# Antibody mutations at a helix-and-loop surface of acylphosphatase

A tyrosine on a helix of the target, an acylphosphatase from Microbacteriaceae, offers a binder both an aromatic ring to pack against and a hydroxyl for hydrogen bonding. Around it lie a glycine-rich loop, another tyrosine and several arginines. The binder is an antibody Fv. All structures and binding outcomes described here are model predictions, not measurements.

Target sequence: MKRVHIIVTGTVQGVGFRYATKAEAERLGVTGWVRNVGSDRVEAEVQGDDDRVDEMQRWLQHGPPYAAVERINVGDAAIVDGEERFRILRTE

Starting design: VH: QVQLVQSGAEVKKPGSSVKVSCKASGGSFINHTIGWVRQAPGQGLEWVGSVIPVIGTANYARKFQGRVTITADKSSNIAYMELTSLRFEDTAVYYCARDNDNIPPPDDDDNDEDSEVWGQGTTVTVSS VL: QSALTQPPSASGSPGQSVTISCTGTYNDNDPYVFHSWYQQHAGKVPKLMIFEGEKADSGVPDRFSGSKSGNTASLTVSGLQAEDEADYYCSSLSFDEFIEVFGGGTKLTVL

Predicted structure:
Amino acid sequence: MKRVHIIVTGTVQGVGFRYATKAEAERLGVTGWVRNVGSDRVEAEVQGDDDRVDEMQRWLQHGPPYAAVERINVGDAAIVDGEERFRILRTE
Amino acid sequence: QVQLVQSGAEVKKPGSSVKVSCKASGGSFINHTIGWVRQAPGQGLEWVGSVIPVIGTANYARKFQGRVTITADKSSNIAYMELTSLRFEDTAVYYCARDNDNIPPPDDDDNDEDSEVWGQGTTVTVSS
Amino acid sequence: QSALTQPPSASGSPGQSVTISCTGTYNDNDPYVFHSWYQQHAGKVPKLMIFEGEKADSGVPDRFSGSKSGNTASLTVSGLQAEDEADYYCSSLSFDEFIEVFGGGTKLTVL
């Protein structure tokens, strides 16, 4: 089990990115959250089995069909005990 | 805090066109999707189409394909819906709507904003 | 385009529970399709109440809940109150095609 912190930069807002991220996270059985940051970024934390988190990370490199990801930055994050869902958070 | 204000009521003849505006205030819609929904008198909600302002792509219900154009002016925060070749059955209230950044809402209890913002509606009457 | 079918009416007495169904040809191969429920009081704009089975915001009473089983989404209103008398619409939204469809609506009467 691992947790990662991800920042996705590009044409990633207003194209359904947050909602597609939640749907993919639920399909993979990972937990965490996603939110918009500023005008050109999506920020996420993703937690679950290592191979599931890796798959989620690979998906985030492309996002939904109308998105255009220019850059992705990934770092390690501390495990959150008892996290049971994937949420969309308020824009920062 | 975001509000959508639509243009005023219109009375049109069959065969003419109408263009309804939707202006966002207290926020921007460039990073959101703007949808258009109509409701004929005594009838249900009907999706007309939407626009993705950041890329300029619009999508329309098949029923309106070829008669509707939905656009967004990013600099003025105004979206438009134009419907051509008007028929009596196009008589309806036309609404614009934009998601708020809180759908679904965060788990914190201090969020008072609506999850989705709707304009007040624009009545379009097609009458000879 | 998908079609969503709702009963044209539903009713209940104060304090009872009422469930409104929404049945459609859901595309299980499209992971980006999301379901919503809207409430509309007479003469008012619609309000999003339930998104993907959860309250859309903190202003939605806890007595409103949503669920999905197979090709049917359901809205349940428990502890029915007079102010719940309204029209209710389900919708499905595809975030990969940006296409939305509404059900025909259900008039909920509080007896």

Numbering runs sequentially along each chain rather than following an antibody scheme. Binder residues are marked VH or VL, and unmarked residues belong to the target.

In the starting design, VH Ile103 and VL Phe34, Phe51 and Phe95 surround the helix tyrosine, Tyr19. CDR-H2 and VL Phe98 lie against Tyr66, while VH Asn31 hydrogen-bonds to Gln13, Gly14 and Ser39. Each mutant is built on, and compared with, the best design so far.

## CDR-L3 and the heavy-chain loops

VL D96T ranks better than the starting design and is carried forward. The CDR-L3 aspartate rests against Pro65, whereas threonine only grazes Pro65 and Tyr66, and neighbouring VL Phe95 gains contact with Gly16. Removing a charge from beside these largely nonpolar rings may account for the benefit.

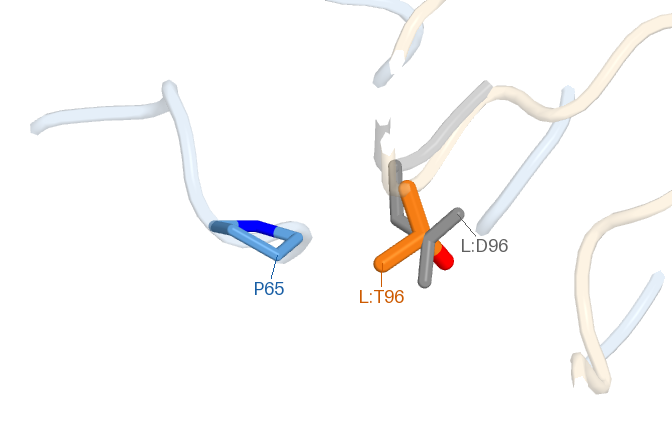
VL D96T beside Pro65, with the old side chain in gray, the new one in orange and the target in blue. These views use one predicted model apiece and draw its polar contacts as dashes; the text counts only contacts that most of the models share.

VH D99M + VL T96S ranks worse. VH position 99, in CDR-H3, has no stable target contact before or after, and serine grazes the same residues as threonine. Nearby, VH Asp101 trades a backbone hydrogen bond to Arg18 for bonds to the Gly14 and Val15 backbone. This rearrangement may be unfavorable, but the two mutations cannot be separated.

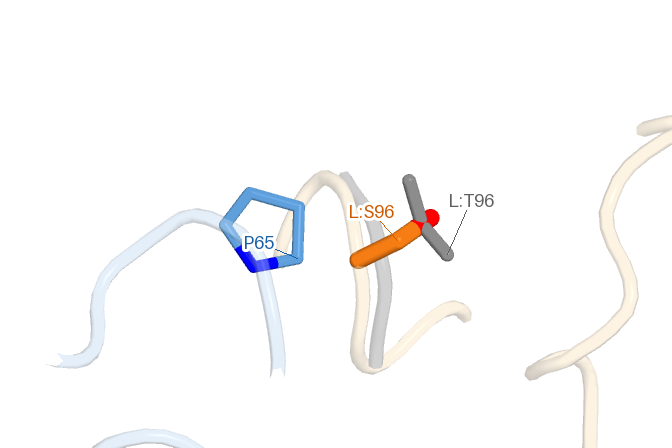
VL T96S next to Pro65.

Predicted affinity is lower for VH V54I. Both side chains pack against Thr11 from CDR-H2, and VH Asn102 even gains contacts with Tyr19, Ile88 and Leu89. The contacts do not explain the decline.

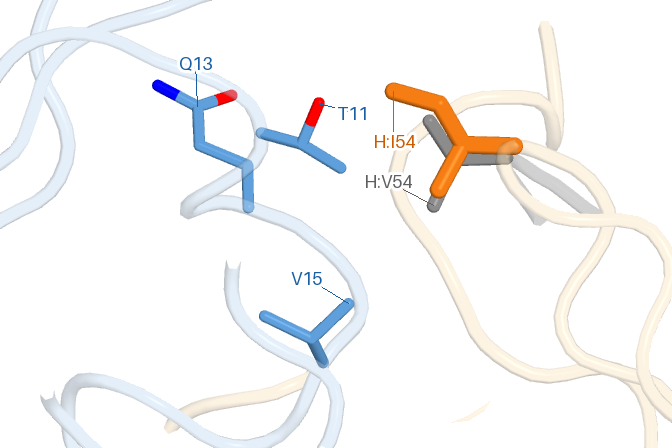
VH V54I with Thr11, Gln13 and Val15.

VH P106A + VL F95G is predicted to be strongly deleterious, and the mutant cannot be placed reliably on the target. VH Pro106 has no stable contact in the best design so far, while VL Phe95 covers Gly16 and Tyr19. Loss of that ring is a plausible cause, although replacing a proline and introducing a glycine could also loosen both CDR3 loops.

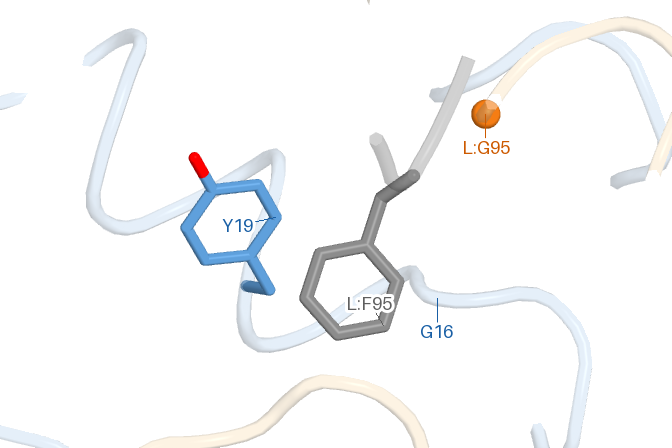
VL F95G with Gly16 and Tyr19.

VH I52P + I55G is expected to hurt. Both CDR-H2 isoleucines lie against Tyr66, a contact that proline keeps and glycine loses. The binder shifts, bringing VH Pro53 onto Gly14 and taking VH Thr57 off Tyr66. Thinner nonpolar cover for the tyrosine probably contributes.

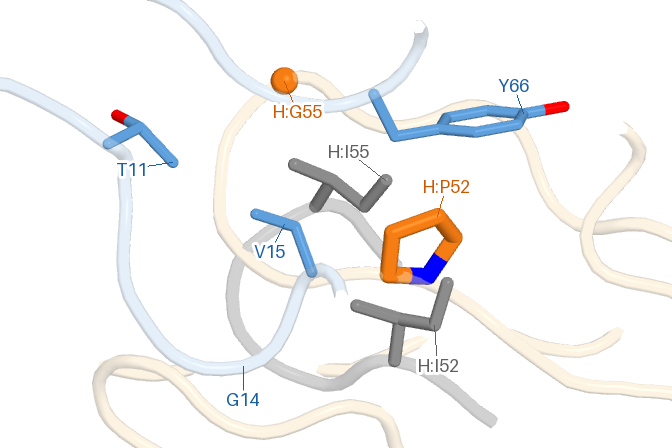
VH I52P + I55G with Thr11, Gly14, Val15 and Tyr66.

## CDR-L1, CDR-L2 and CDR-H3 around Tyr19 and Arg18

VL V33Q + E97T ranks better and becomes the best design so far. Neither original residue holds a stable target contact, nor does the new CDR-L1 glutamine, and the threonine only brushes Tyr66. The contacts leave the gain unexplained, though CDR-L3 again loses a negative charge.

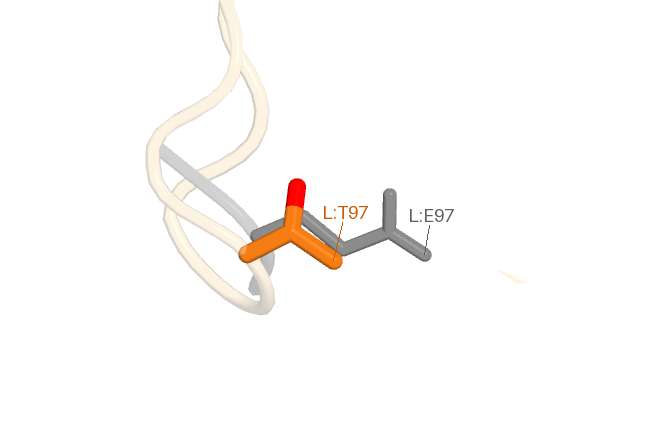
VL E97T, with no target residue near enough to be drawn.

With VH N102G + VL F34V, predicted affinity is higher, and both mutations are kept. VH Asn102 lightly touches Arg18, Arg90 and Thr91, whereas glycine skims Tyr19. The VL valine keeps the phenylalanine's contact with Tyr19 but not with Ala23.

Elsewhere, VH Asp114 forms a salt bridge with Arg18, VH Ile103 packs against that arginine, and VH Asp101 meets Gly14. VH Asn31 loses its bond to Ser39, and VL Phe51 leaves Tyr19. The smaller residues may together let CDR-H3 settle around Arg18.

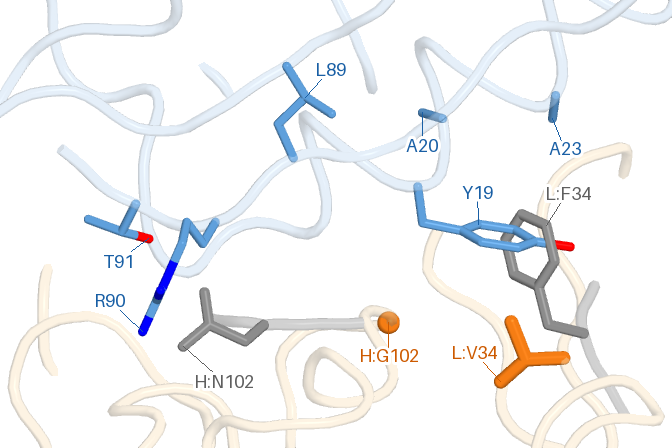
VH N102G + VL F34V with Tyr19, Ala20, Ala23 and the Leu89–Thr91 segment.

VH P105D is predicted to be neutral and is not kept. Neither proline nor aspartate engages the target from this CDR-H3 position, so the added charge has no apparent partner.

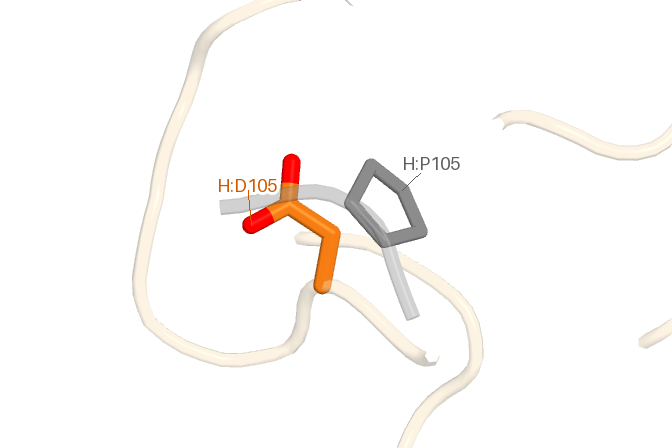
VH P105D, with no target residue in drawing range.

VL E52Y ranks worse. The CDR-L2 glutamate packs against Tyr19 and hydrogen-bonds to it. Tyrosine keeps the packing, reaches Lys22 and bonds to Glu26, while VH Asp107 gains a salt bridge with Arg85. The hydrogen bond to Tyr19 is lost, however, and the new contacts appear not to make up for what the glutamate provides.

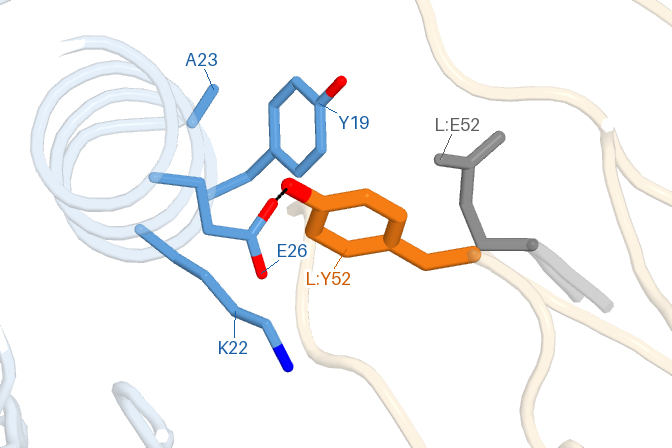
VL E52Y with Tyr19, Lys22, Ala23 and Glu26.

VH D114V lowers predicted affinity. The aspartate's salt bridge with Arg18 disappears, and valine finds no lasting contact. The backbone hydrogen bond from VL Gln33 to Tyr19, present by this stage, is also lost, as is VL Glu52 packing on that ring. This suggests that the charge pair helps seat the wider interface.

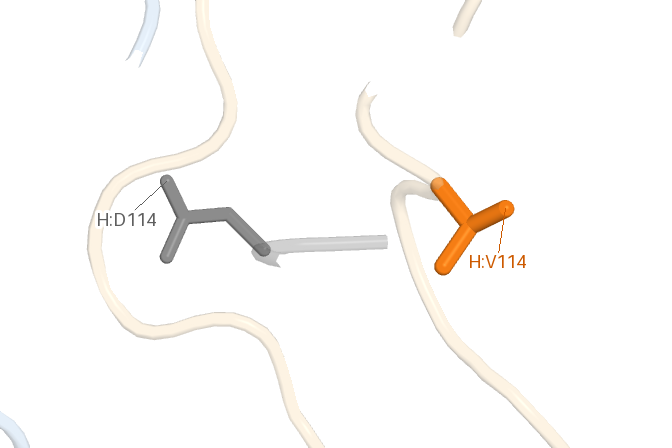
VH D114V, with the earlier binder overlaid on the mutant's pose and no target residue close enough to draw.

## The Tyr66 patch and flanking charges

VH N59D + VL F98T ranks far worse. VH position 59, in CDR-H2, only grazes Tyr66 with either residue. VL Phe98 packs against Val15 and Tyr66, but threonine holds neither, and VL Glu52 loses its packing on Tyr19. Uncovering this hydrophobic patch is the likelier cause, though the added charge may contribute.

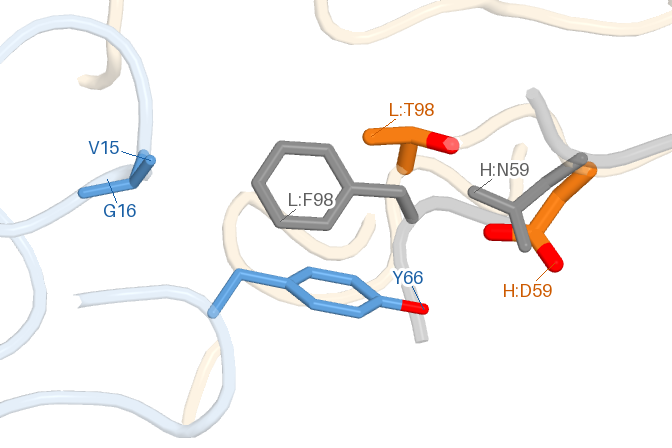
VH N59D + VL F98T with Val15, Gly16 and Tyr66.

VH D109A leaves predicted affinity about the same and is not adopted. The CDR-H3 aspartate forms a salt bridge with Arg90, while alanine makes no stable contact. This charge pair appears dispensable, perhaps because other acidic residues in the loop can compensate.

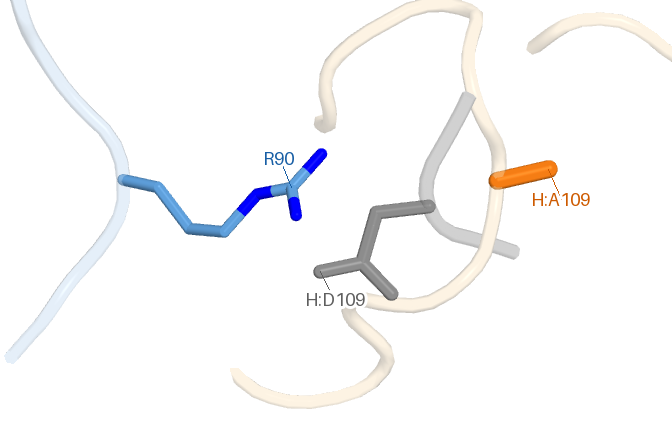
VH D109A beside Arg90.

VL F98Y is predicted to be neutral, so phenylalanine stays. Tyrosine preserves the packing on Val15 and Tyr66 and adds hydrogen bonds to the Val15 and Gly16 backbone, while VL Glu52 packing on Tyr19 is lost. The new bonds may only repay the cost of removing water from the hydroxyl.

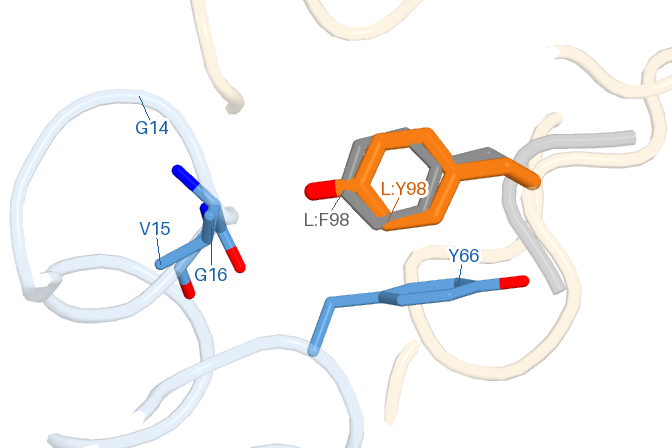
VL F98Y with Gly14, Val15, Gly16 and Tyr66.

VH N59F + VL E52R is expected to hurt. Phenylalanine turns a glancing contact with Tyr66 into packing, but VH Thr57 loses that ring. Arginine retains both the hydrogen bond and the packing with Tyr19 and adds a salt bridge to Glu26, while VL Tyr32 loses a hydrogen bond to Glu24.

Either mutation could be responsible. Both replacements of VL Glu52 are bulkier and remove a negative charge near Lys22, which may matter more than the Tyr19 bond alone.

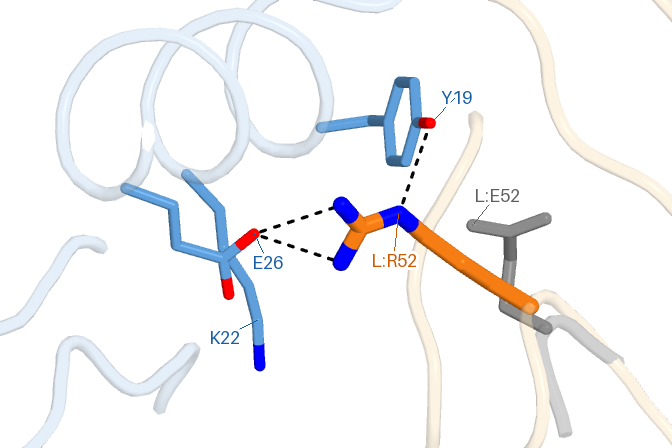
VL E52R with Tyr19, Lys22 and Glu26.

## CDR-H1 and CDR-L3 along the glycine-rich loop

VH H32Y + I34V is predicted to be beneficial and is carried forward. Tyrosine, like histidine, only brushes Gly14, and VH position 34 makes no stable contact either way. However, VH Asn31 regains its bond to the Ser39 backbone, VH Asn100 bonds to Arg18, and VH Asp101 moves from Gly14 to Gly16. VH Ile103 releases Arg18 and Ile88. The benefit is probably indirect, through the positioning of CDR-H1 and CDR-H3.

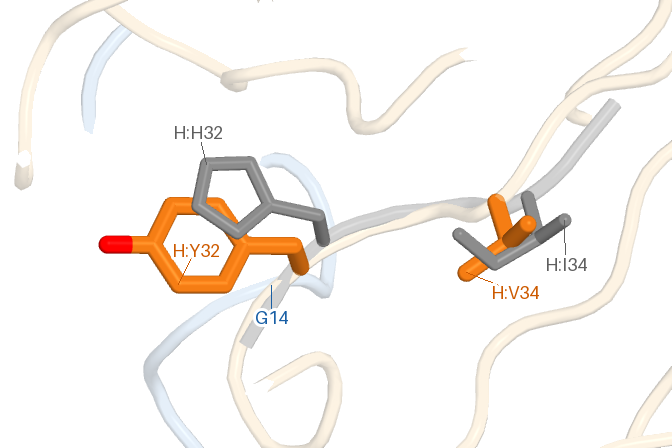
VH H32Y + I34V near Gly14.

Predicted affinity is far lower for VH Y32D + VL F98H. Aspartate still grazes Gly14, and histidine still packs against Val15 and Tyr66. VH Asn59 gains a hydrogen bond to Tyr66, while VL Gln33 loses its backbone bond to Tyr19. Such modest changes do not explain so large a drop, but both mutations replace a large aromatic ring with a more polar group that may suit these surroundings poorly.

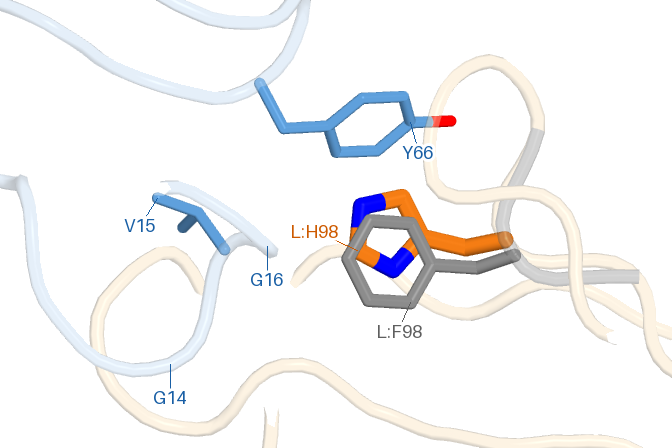
VL F98H with Gly14, Val15, Gly16 and Tyr66.

VH N31K + VL F98S ranks far worse. Lysine keeps the asparagine's packing on Gln13 and its backbone bond to Gly14, but loses the hydrogen bonds to Gln13 and Ser39. Serine gives up the contacts with Val15 and Tyr66, and VH Asp114 no longer packs against Arg90 and Thr91. Both the polar and the hydrophobic losses may contribute.

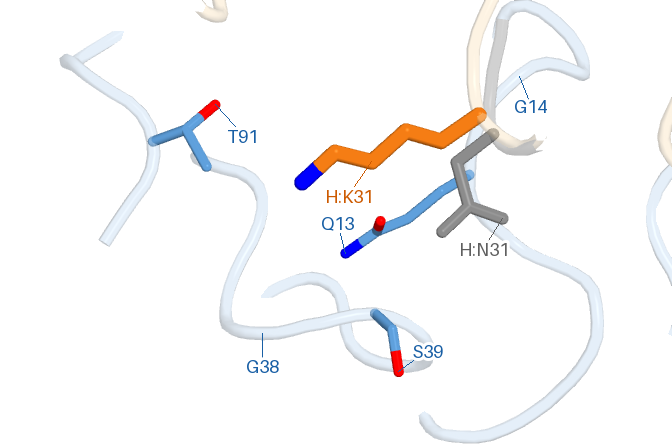
VH N31K with Gln13, Gly14, Gly38, Ser39 and Thr91.

## The interface as a whole

The best design overall carries VH H32Y + I34V + N102G and VL V33Q + F34V + D96T + E97T. It ranks far better than the starting design, and its interface is predicted with confidence.

Final design: VH: QVQLVQSGAEVKKPGSSVKVSCKASGGSFINYTVGWVRQAPGQGLEWVGSVIPVIGTANYARKFQGRVTITADKSSNIAYMELTSLRFEDTAVYYCARDNDGIPPPDDDDNDEDSEVWGQGTTVTVSS VL: QSALTQPPSASGSPGQSVTISCTGTYNDNDPYQVHSWYQQHAGKVPKLMIFEGEKADSGVPDRFSGSKSGNTASLTVSGLQAEDEADYYCSSLSFTTFIEVFGGGTKLTVL

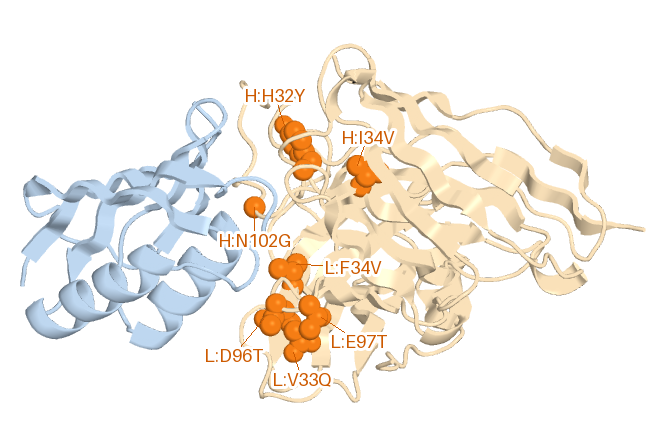
The final complex, with the target in pale blue, the binder in pale orange and the side chains that differ from the start as orange spheres.

The predictions favor nonpolar cover for both target tyrosines. VL Phe95 and Val34 pack against Tyr19, with VL Glu52 supplying a hydrogen bond. VH Ile52, Ile55 and Thr57 lie against Tyr66, and VL position 98 spans Tyr66 and Val15, with phenylalanine or tyrosine about equally suitable. Every mutant with a smaller or more polar residue there ranks far worse, although each also carries a second mutation.

Among polar contacts, the predictions favor an acidic partner for Arg18. VH Asp114 has the most direct support, and VH Asp101 also forms a salt bridge there in the final model. VH Asn31 suits Gln13 and the Ser39 backbone, whereas the salt bridge from VH Asp109 to Arg90 appears optional. Threonine is preferred to aspartate at VL position 96, beside Pro65.

Changes to avoid, on these predictions, are glycine in place of the packing residues VL Phe95 or VH Ile55, extra bulk at VH position 54 or VL position 52, and loss of the charge at VH position 114.